The residue that caught the eye at this site was an isoleucine, sitting in a loop of the target right beside an arginine and just ahead of a strand. The target was glucosamine 6-phosphate N-acetyltransferase from Poales, possibly one domain of it, and the binder was a 94-residue minibinder. All structures and binding outcomes described here came from computational prediction, and none was measured.

The target's sequence was: MTQTQACFADLATLGDNHYVGVIEDPVSGRILASGSVLIERKFIRGGCKVGHIEDVVVDKAARRIHLGQRIVDHLVHYAKTIGCYKVILDCKPDLRGFYKKCGFVESNVQMALYF

The binder began as: SPEMREAMRRLRRALREGQRLSRRAEEEMGGMSRAERLALAEEMLRARHRLAKQFFQLRRVSAEQGASESVRQLIREAARELRVMSELHAQLRQ

This is the structural model for those sequences.
Amino acid sequence: MTQTQACFADLATLGDNHYVGVIEDPVSGRILASGSVLIERKFIRGGCKVGHIEDVVVDKAARRIHLGQRIVDHLVHYAKTIGCYKVILDCKPDLRGFYKKCGFVESNVQMALYF
Amino acid sequence: SPEMREAMRRLRRALREGQRLSRRAEEEMGGMSRAERLALAEEMLRARHRLAKQFFQLRRVSAEQGASESVRQLIREAARELRVMSELHAQLRQ
């Protein structure tokens, strides 16, 4: 598979709140990378939007051809297009360098309470 | 592995639910009132969310453990159904 044969497939947005994007091999139909954006609509001041990137998964072979950066860039572009004023995500510490290359900066920490 | 088998089972269940709603929309939409179409659209949103959740769960397990052709096929089928459900949802809301 070559990088020029991989293309984005939009699994379509349902009600503007859950976008799912994939990169497929157009010959085999294999899903090489995938991710989602959840749209948080704030009710203050007419419904400002925040995009939450979730579920970024890149197949092992696709990591060598930069599909991780490409799926993230695609999700960010989608969020900008629908009017999000920012996009946020959580990641393991060892992925900070990767997301920094995608244009993200560290902002806050996640706190979790498990039941 | 037990984790892979459980992720596949969950995805198959969500996929069958999505396919059932898709068939219902395709077969019945023309005879539905607007209120009925919007009610089905709401069901489709919830079912698609569940399907997407299980799709990504199996994707994660597959990236960690490797995937057989049957796992890859199920992932492709789920991706196709996610698209079908989005198209039908848009039609229901016209």

That isoleucine was the target's Ile31, and two binder helices met over it: Arg59 reached it from helix 2 and Ile75 from helix 3. Elsewhere, helix 2 lay across the target's strands, while helix 3 also met the stretch around the target's Leu11. Each candidate was compared with the best design up to that point, which I'll call the parent.

The first candidate carried p.Leu45Ile, and it was predicted to diminish binding sharply. In the parent, this helix 2 leucine rested against the target's Leu14. With isoleucine, the binder could not be placed reliably. Moving the branch closer to the backbone may have disturbed the helix or its fit in this parent, but there were no trustworthy new contacts to check.

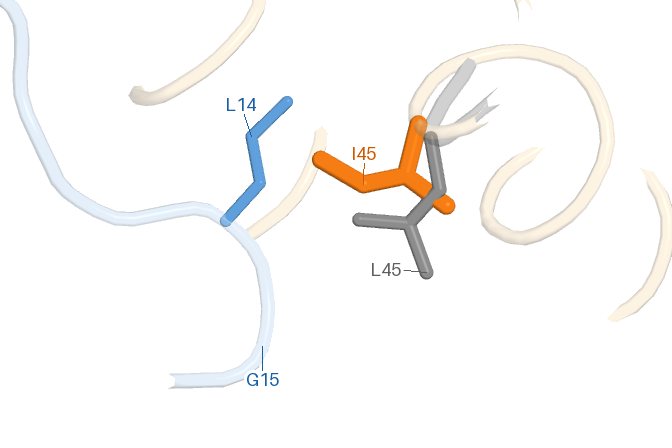
The binder's p.Leu45Ile is overlaid on the parent's pose near target Leu14 and Gly15, with the old side chain gray, the new one orange and the target's residues blue. Throughout, dashed lines are the polar contacts of just the one model drawn; the description keeps to bonds found in a majority of the models.

Further along helix 2, p.Arg60Leu also greatly diminished predicted binding. The arginine had formed a salt bridge with Asp55 in a target loop, and the leucine version gave no dependable complex. A plausible reading was that a hydrocarbon side chain had little to offer that carboxylate.

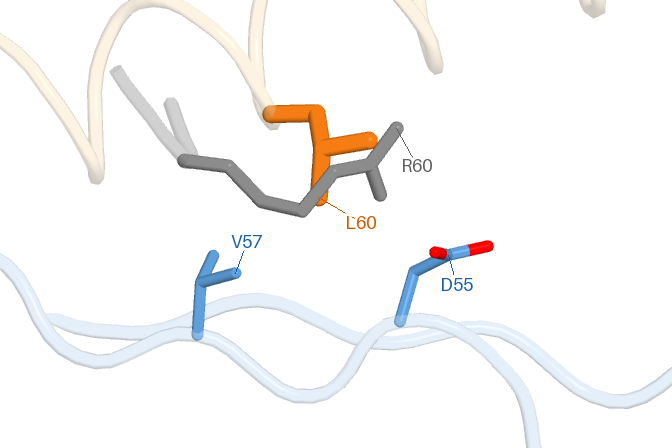
The binder's p.Arg60Leu is shown beside target Asp55 and Val57.

With p.Arg48Ile, modelled binding fell steeply. This helix 2 arginine had donated hydrogen bonds to the backbone of the target's Leu11 and Ala12 while leaning on its Leu14. Isoleucine is shorter and has no side-chain donor, which may be why the candidate found no convincing position on the target.

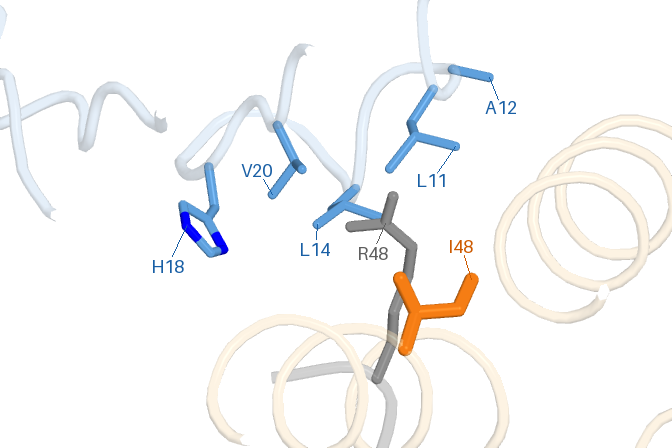
Target Leu11, Ala12 and Leu14 appear around the binder's p.Arg48Ile.

Next came p.Phe56Leu, which left predicted binding about where it was. From helix 2, the phenylalanine had covered the target's Val20, its Ser34, Gly35 and Ser36 strand segment, and its Asp55. Leucine kept only Val20 and Asp55. The binder's Arg60 also lost its salt bridge, while its Phe55 gained contact with the target's Val20. That neighbouring ring may have made up some of the difference. With no gain, the parent kept Phe56.

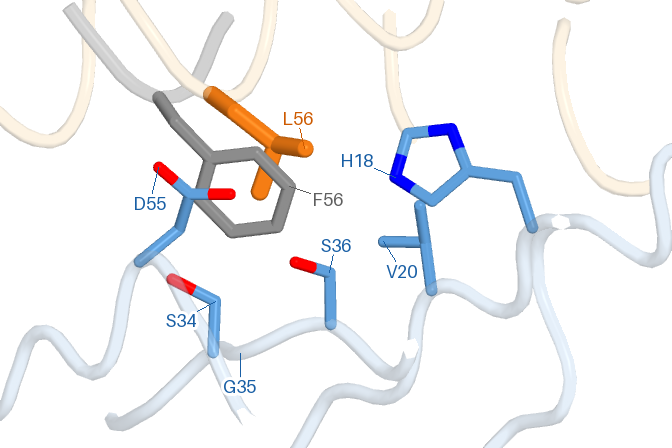
The binder's p.Phe56Leu is drawn with target Val20, Ser34, Gly35, Ser36 and Asp55.

On helix 3, p.Ile75Met was predicted to diminish binding severely. The original side chain lay against the target's Ile31, and with methionine the binder's placement became uncertain. Both residues are hydrophobic, so I would infer that shape mattered, with a compact branched side chain fitting better than a long flexible one.

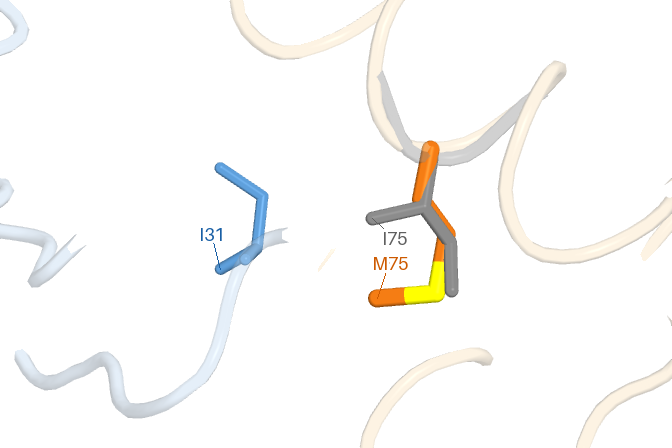
The binder's p.Ile75Met is superimposed on the parent's pose next to target Ile31.

Back on helix 2, p.His49Arg was predicted to boost binding. The histidine had made a hydrogen bond to His18 on a target strand, yet the arginine had no lasting partner on the target. The contacts did not explain the gain. This candidate became the parent, and Arg49 was carried forward.

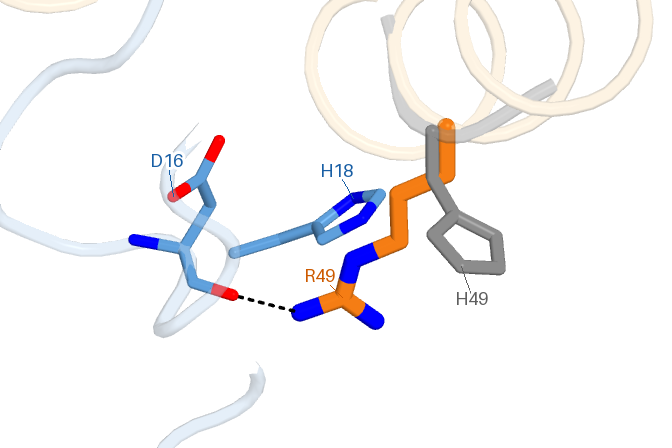
Target Asp16 and His18 accompany the binder's p.His49Arg.

In that new parent, p.Arg60Met diminished predicted binding. The binder's arginine had paired with the target's Asp55 and lain against its Val57, whereas methionine merely grazed Val57. Both uncharged replacements at this position had now lost ground, which suggested that the positive charge was useful and that a long side chain alone was insufficient.

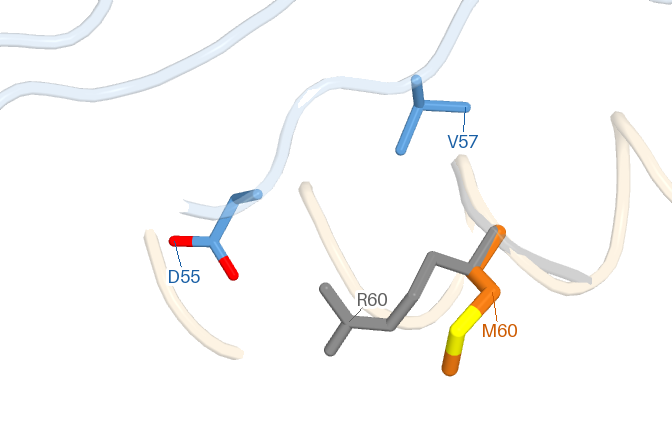
The binder's p.Arg60Met is seen with target Asp55 and Val57.

The mutation p.Ser86Gly, in helix 3, was likewise expected to diminish binding. Serine had only brushed the target's Leu11, Ala12 and Thr13. Glycine kept a faint touch on Thr13, and the binder's Arg48 settled against that same residue. Such marginal contacts explained little, and the cost may instead have come from glycine's tendency to loosen a helix.

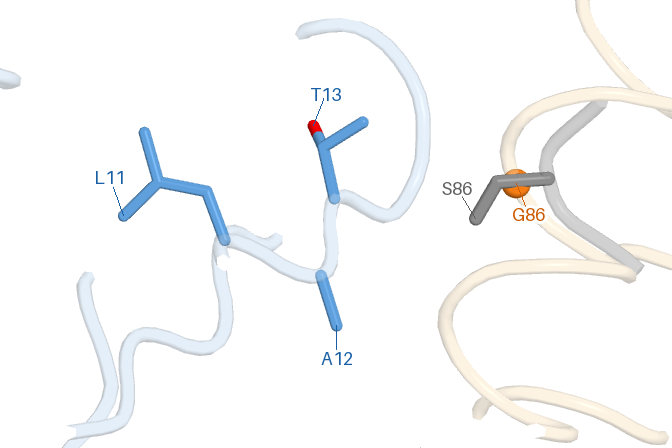
This view shows the binder's p.Ser86Gly and target Leu11, Ala12 and Thr13.

Then came p.Arg72His, and with it a boost in predicted binding. The helix 3 arginine had pressed against Arg30 in the target's loop, putting like charges close together. Histidine, mostly neutral, kept the contact without that repulsion. Meanwhile, the binder's Glu69 gained a salt bridge with the same Arg30, and its Phe55 came to rest on the target's Ser34. Relief of the charge conflict was a likely contributor, and His72 joined Arg49 in the parent.

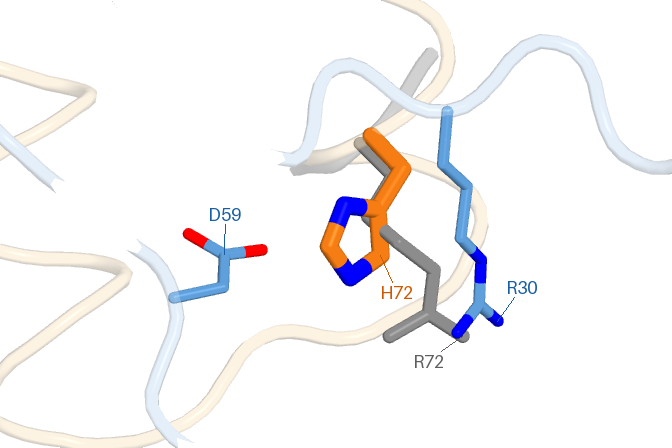
The binder's p.Arg72His is pictured with target Arg30 and Asp59.

The candidate with p.Glu69Val showed essentially no change in predicted binding. The helix 3 glutamate's salt bridge to the target's Arg30 disappeared, and valine made no persistent contact in its place. Apparently that bridge was dispensable, however attractive it looked. The parent retained Glu69.

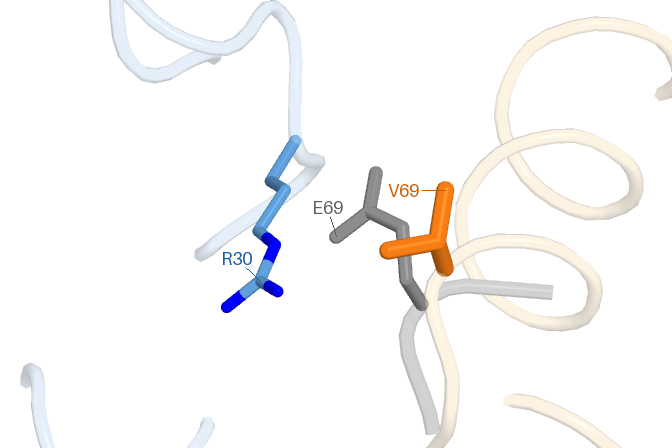
Target Arg30 is drawn beside the binder's p.Glu69Val.

At the same position, p.Glu69Leu was predicted to diminish binding drastically. Where the parent had its glutamate paired with the target's Arg30, this candidate had no reliable bound arrangement at all. Loss of charge could hardly be the whole reason, since valine had removed it too. The contacts left the difference unexplained.

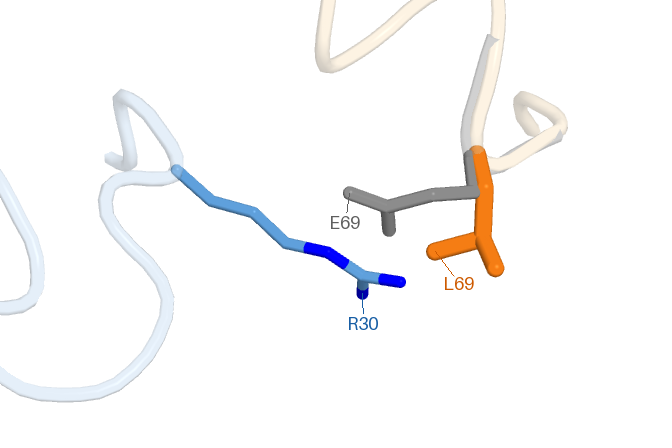
The binder's p.Glu69Leu is laid over the parent's pose near target Arg30.

Predicted binding diminished with p.Phe55Leu. By now, this helix 2 ring lay against the target's Val22, Ile31 and Ser34, spanning strand and loop. Leucine held no regular contact with any of them. It was hydrophobic enough for that surface, but probably lacked the reach and breadth of the ring.

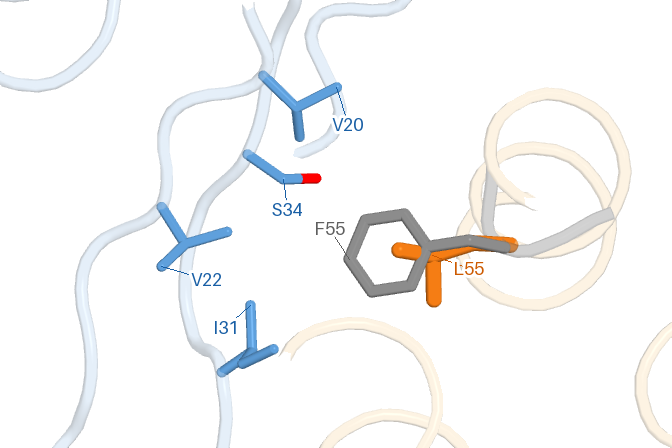
The binder's p.Phe55Leu appears with target Val20, Val22, Ile31 and Ser34.

One candidate combined p.Arg59Met with p.His72Arg, and the pair was predicted to diminish binding heavily. Consider what the binder's Arg59 had been doing. It hydrogen-bonded to the backbone of the target's Ile31 and Val57, lay against both, hydrogen-bonded to the target's Ser34, and formed a salt bridge with its Asp59. Methionine preserved the packing and none of the polar interactions.

The restored binder Arg72 again crowded the target's Arg30 with a like charge, and the bridge from the binder's Glu69 was lost, although its Arg60 gained contact with the target's Val57. Both mutations plausibly hurt, but their shares could not be separated.

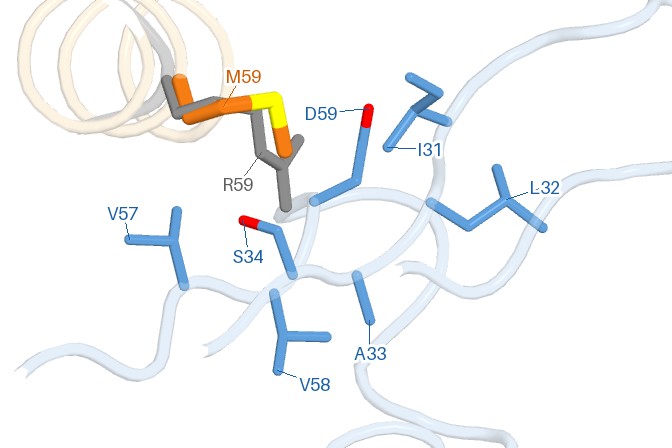
The binder's p.Arg59Met is shown among target Ile31, Ser34, Val57 and Asp59.

Another pair, p.Glu69Leu and p.Arg76Tyr, greatly diminished modelled binding. In the parent's helix 3, Glu69 had bridged to the target's Arg30, while Arg76 lay along the target's Gly29 and Arg30 despite the like charge. The candidate gave no credible complex. Since p.Glu69Leu had done that alone in the same parent, the result said little about tyrosine.

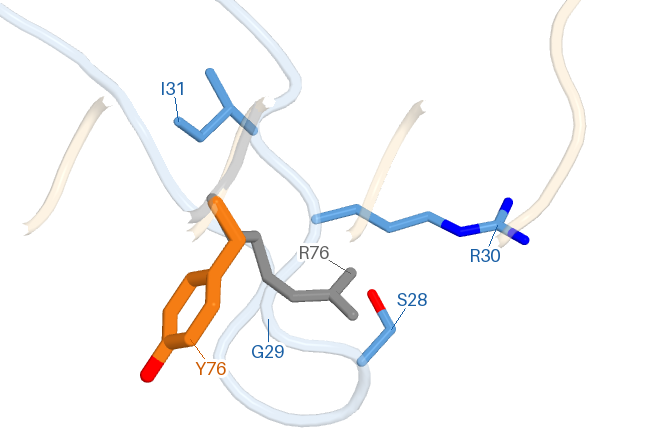
The binder's p.Arg76Tyr is overlaid on the parent's pose by target Ser28, Gly29, Arg30 and Ile31.

Together, p.Leu45Ile and p.Ala79Phe were predicted to boost binding. On helix 3, the small alanine had scarcely reached the target's Ile31, whereas phenylalanine spread over its Val20, Val22 and Ile31. On helix 2, Leu45 had by then been resting on the target's Asp16, and isoleucine only skimmed that residue and the adjacent Gly15.

Covering a hydrophobic patch with a ring was the tempting explanation, particularly as p.Leu45Ile had fared badly alone. But that had been in a different parent, and p.Ala79Phe was never tried by itself, so the credit belonged to the pair. Both mutations were carried forward.

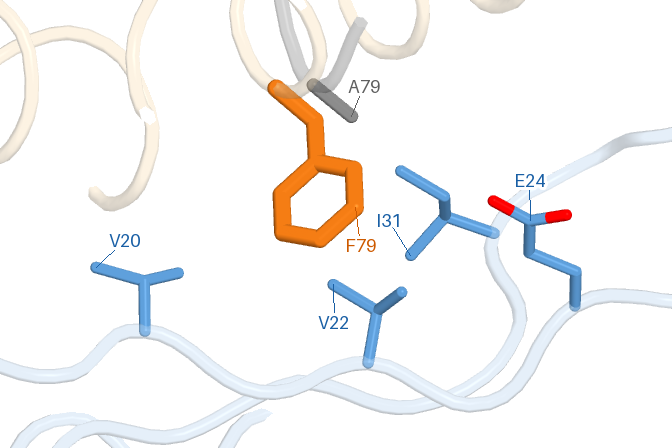
Target Val20, Val22, Glu24 and Ile31 surround the binder's p.Ala79Phe.

On this parent, p.Arg76Tyr alone made no appreciable difference to predicted binding. The arginine's contact with the target's Gly29 gave way to glancing contacts with its Glu24, Gly29 and Ile31. The position seemed to tolerate a ring without gaining from it, and Arg76 stayed.

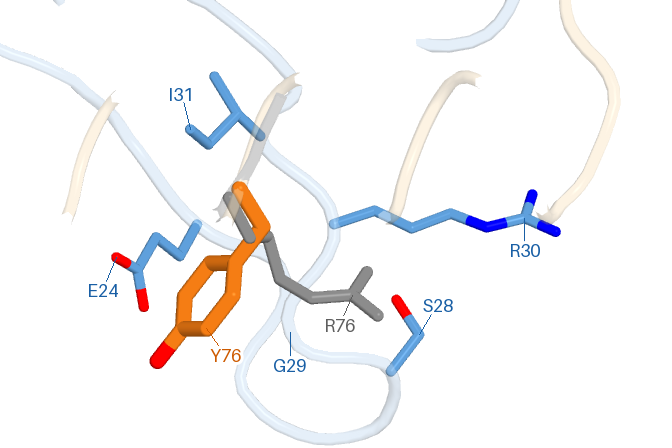
The binder's p.Arg76Tyr is displayed with target Glu24, Gly29 and Ile31.

The combination of p.Phe56Arg and p.Ser86Lys was predicted to diminish binding. The binder's Arg56 stayed against the target's Asp55 and formed a salt bridge with it, but gave up the ring's coverage of the target's Val20, Ser34, Gly35 and Ser36. The binder's Lys86 formed a salt bridge with the target's Asp16, which serine had hardly reached, and a hydrogen bond to the backbone of its His18. A backbone hydrogen bond also appeared between the binder's Ala63 and the target's Lys60. These polar gains apparently failed to repay the lost packing.

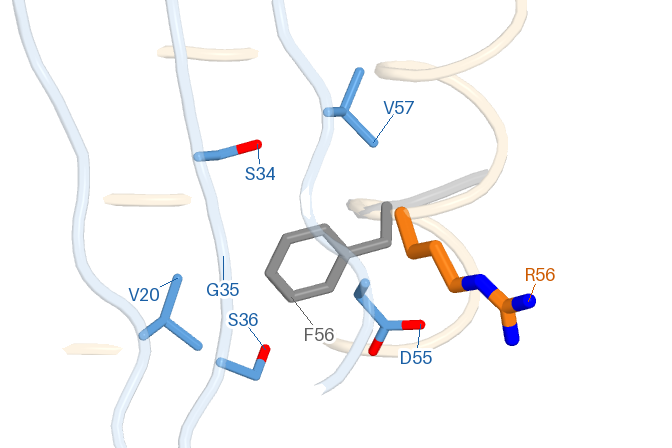
The binder's p.Phe56Arg is drawn with target Val20, Ser34, Gly35, Ser36, Asp55 and Val57.

With p.Phe79Pro and p.Arg93Gln, both in helix 3, computed binding diminished. Proline still met the target's Val22 and Ile31 but no longer its Val20, and glutamine lost the arginine's faint contact with the target's Leu14. Reduced hydrophobic coverage and proline's disruption of helical hydrogen bonding were reasonable suspects, though neither mutation was isolated.

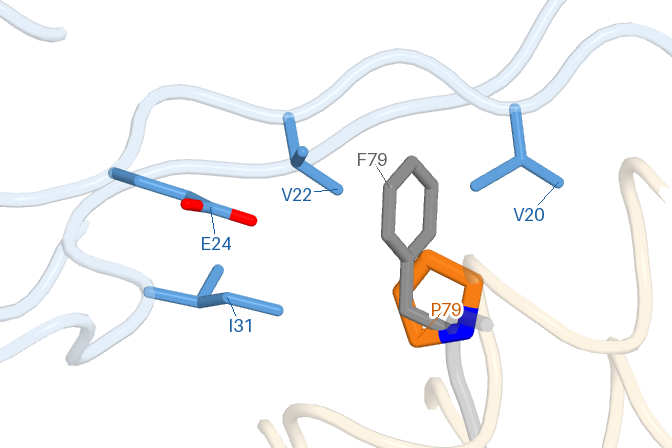
The binder's p.Phe79Pro is seen against target Val20, Val22, Glu24 and Ile31.

By itself, p.Phe56Arg was predicted to diminish binding sharply. Arginine again lay against the target's Asp55 and paired with its charge, this time adding a hydrogen bond to the target's His18. The ring's packing across the strands was gone, and the binder's Phe55 also lost the target's Ser34. Since leucine had been tolerated earlier, the position seemed to need a nonpolar side chain. The smaller loss when p.Ser86Lys was present suggested that lysine had helped alongside Arg56, though it was never tried alone.

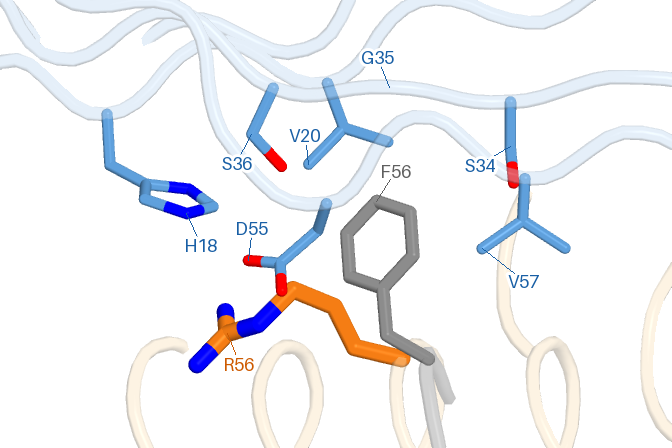
Target His18, Val20, Ser34, Gly35, Ser36 and Asp55 frame the binder's p.Phe56Arg.

The best design overall therefore carried p.Leu45Ile, p.His49Arg, p.Arg72His and p.Ala79Phe. It was predicted to bind far better than the starting design, and its interface was modelled with confidence.

Its sequence was: SPEMREAMRRLRRALREGQRLSRRAEEEMGGMSRAERLALAEEMIRARRRLAKQFFQLRRVSAEQGASESVHQLIREAFRELRVMSELHAQLRQ

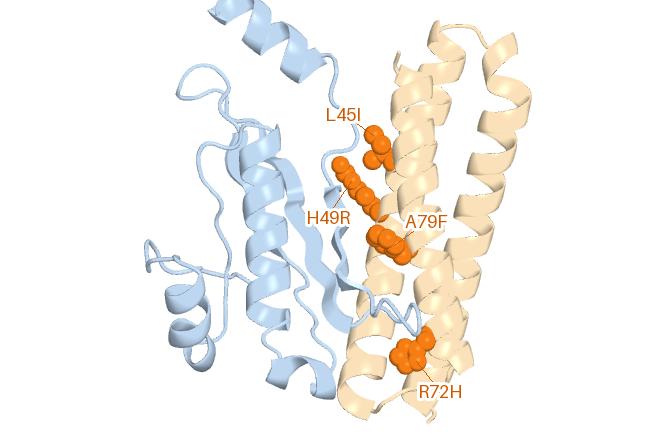
The whole final complex is shown with the target pale blue, the binder pale orange and the side chains that differ from the start as orange spheres.

So what did this target want from a binder? The predictions favored broad hydrophobic coverage of its Val20, Val22 and Ile31 and the neighbouring strand. In the binder, that meant aromatic rings at positions 55 and 79, with the evidence for 79 coming from paired mutations. It also meant a compact isoleucine at 75, and phenylalanine or leucine at 56.

Around that core, the predictions favored binder arginines with specific partners. Arg59 engaged the target's backbone, Ser34 and Asp59, and Arg60 paired with the target's Asp55. The binder's Arg48 ended up with the target's Asp16 and His18 backbone. Facing the target's Arg30, histidine was preferred to arginine at binder position 72, while arginine at binder position 49 helped for reasons the contacts did not reveal.

The predictions argued against replacing the binder's arginines at 48, 59 and 60 with hydrophobic residues, shrinking its Phe55, or trading the packing at 56 for a salt bridge. They also disfavored leucine at binder position 69, although valine was tolerated, and candidates that put glycine or proline into the contacting face of helix 3.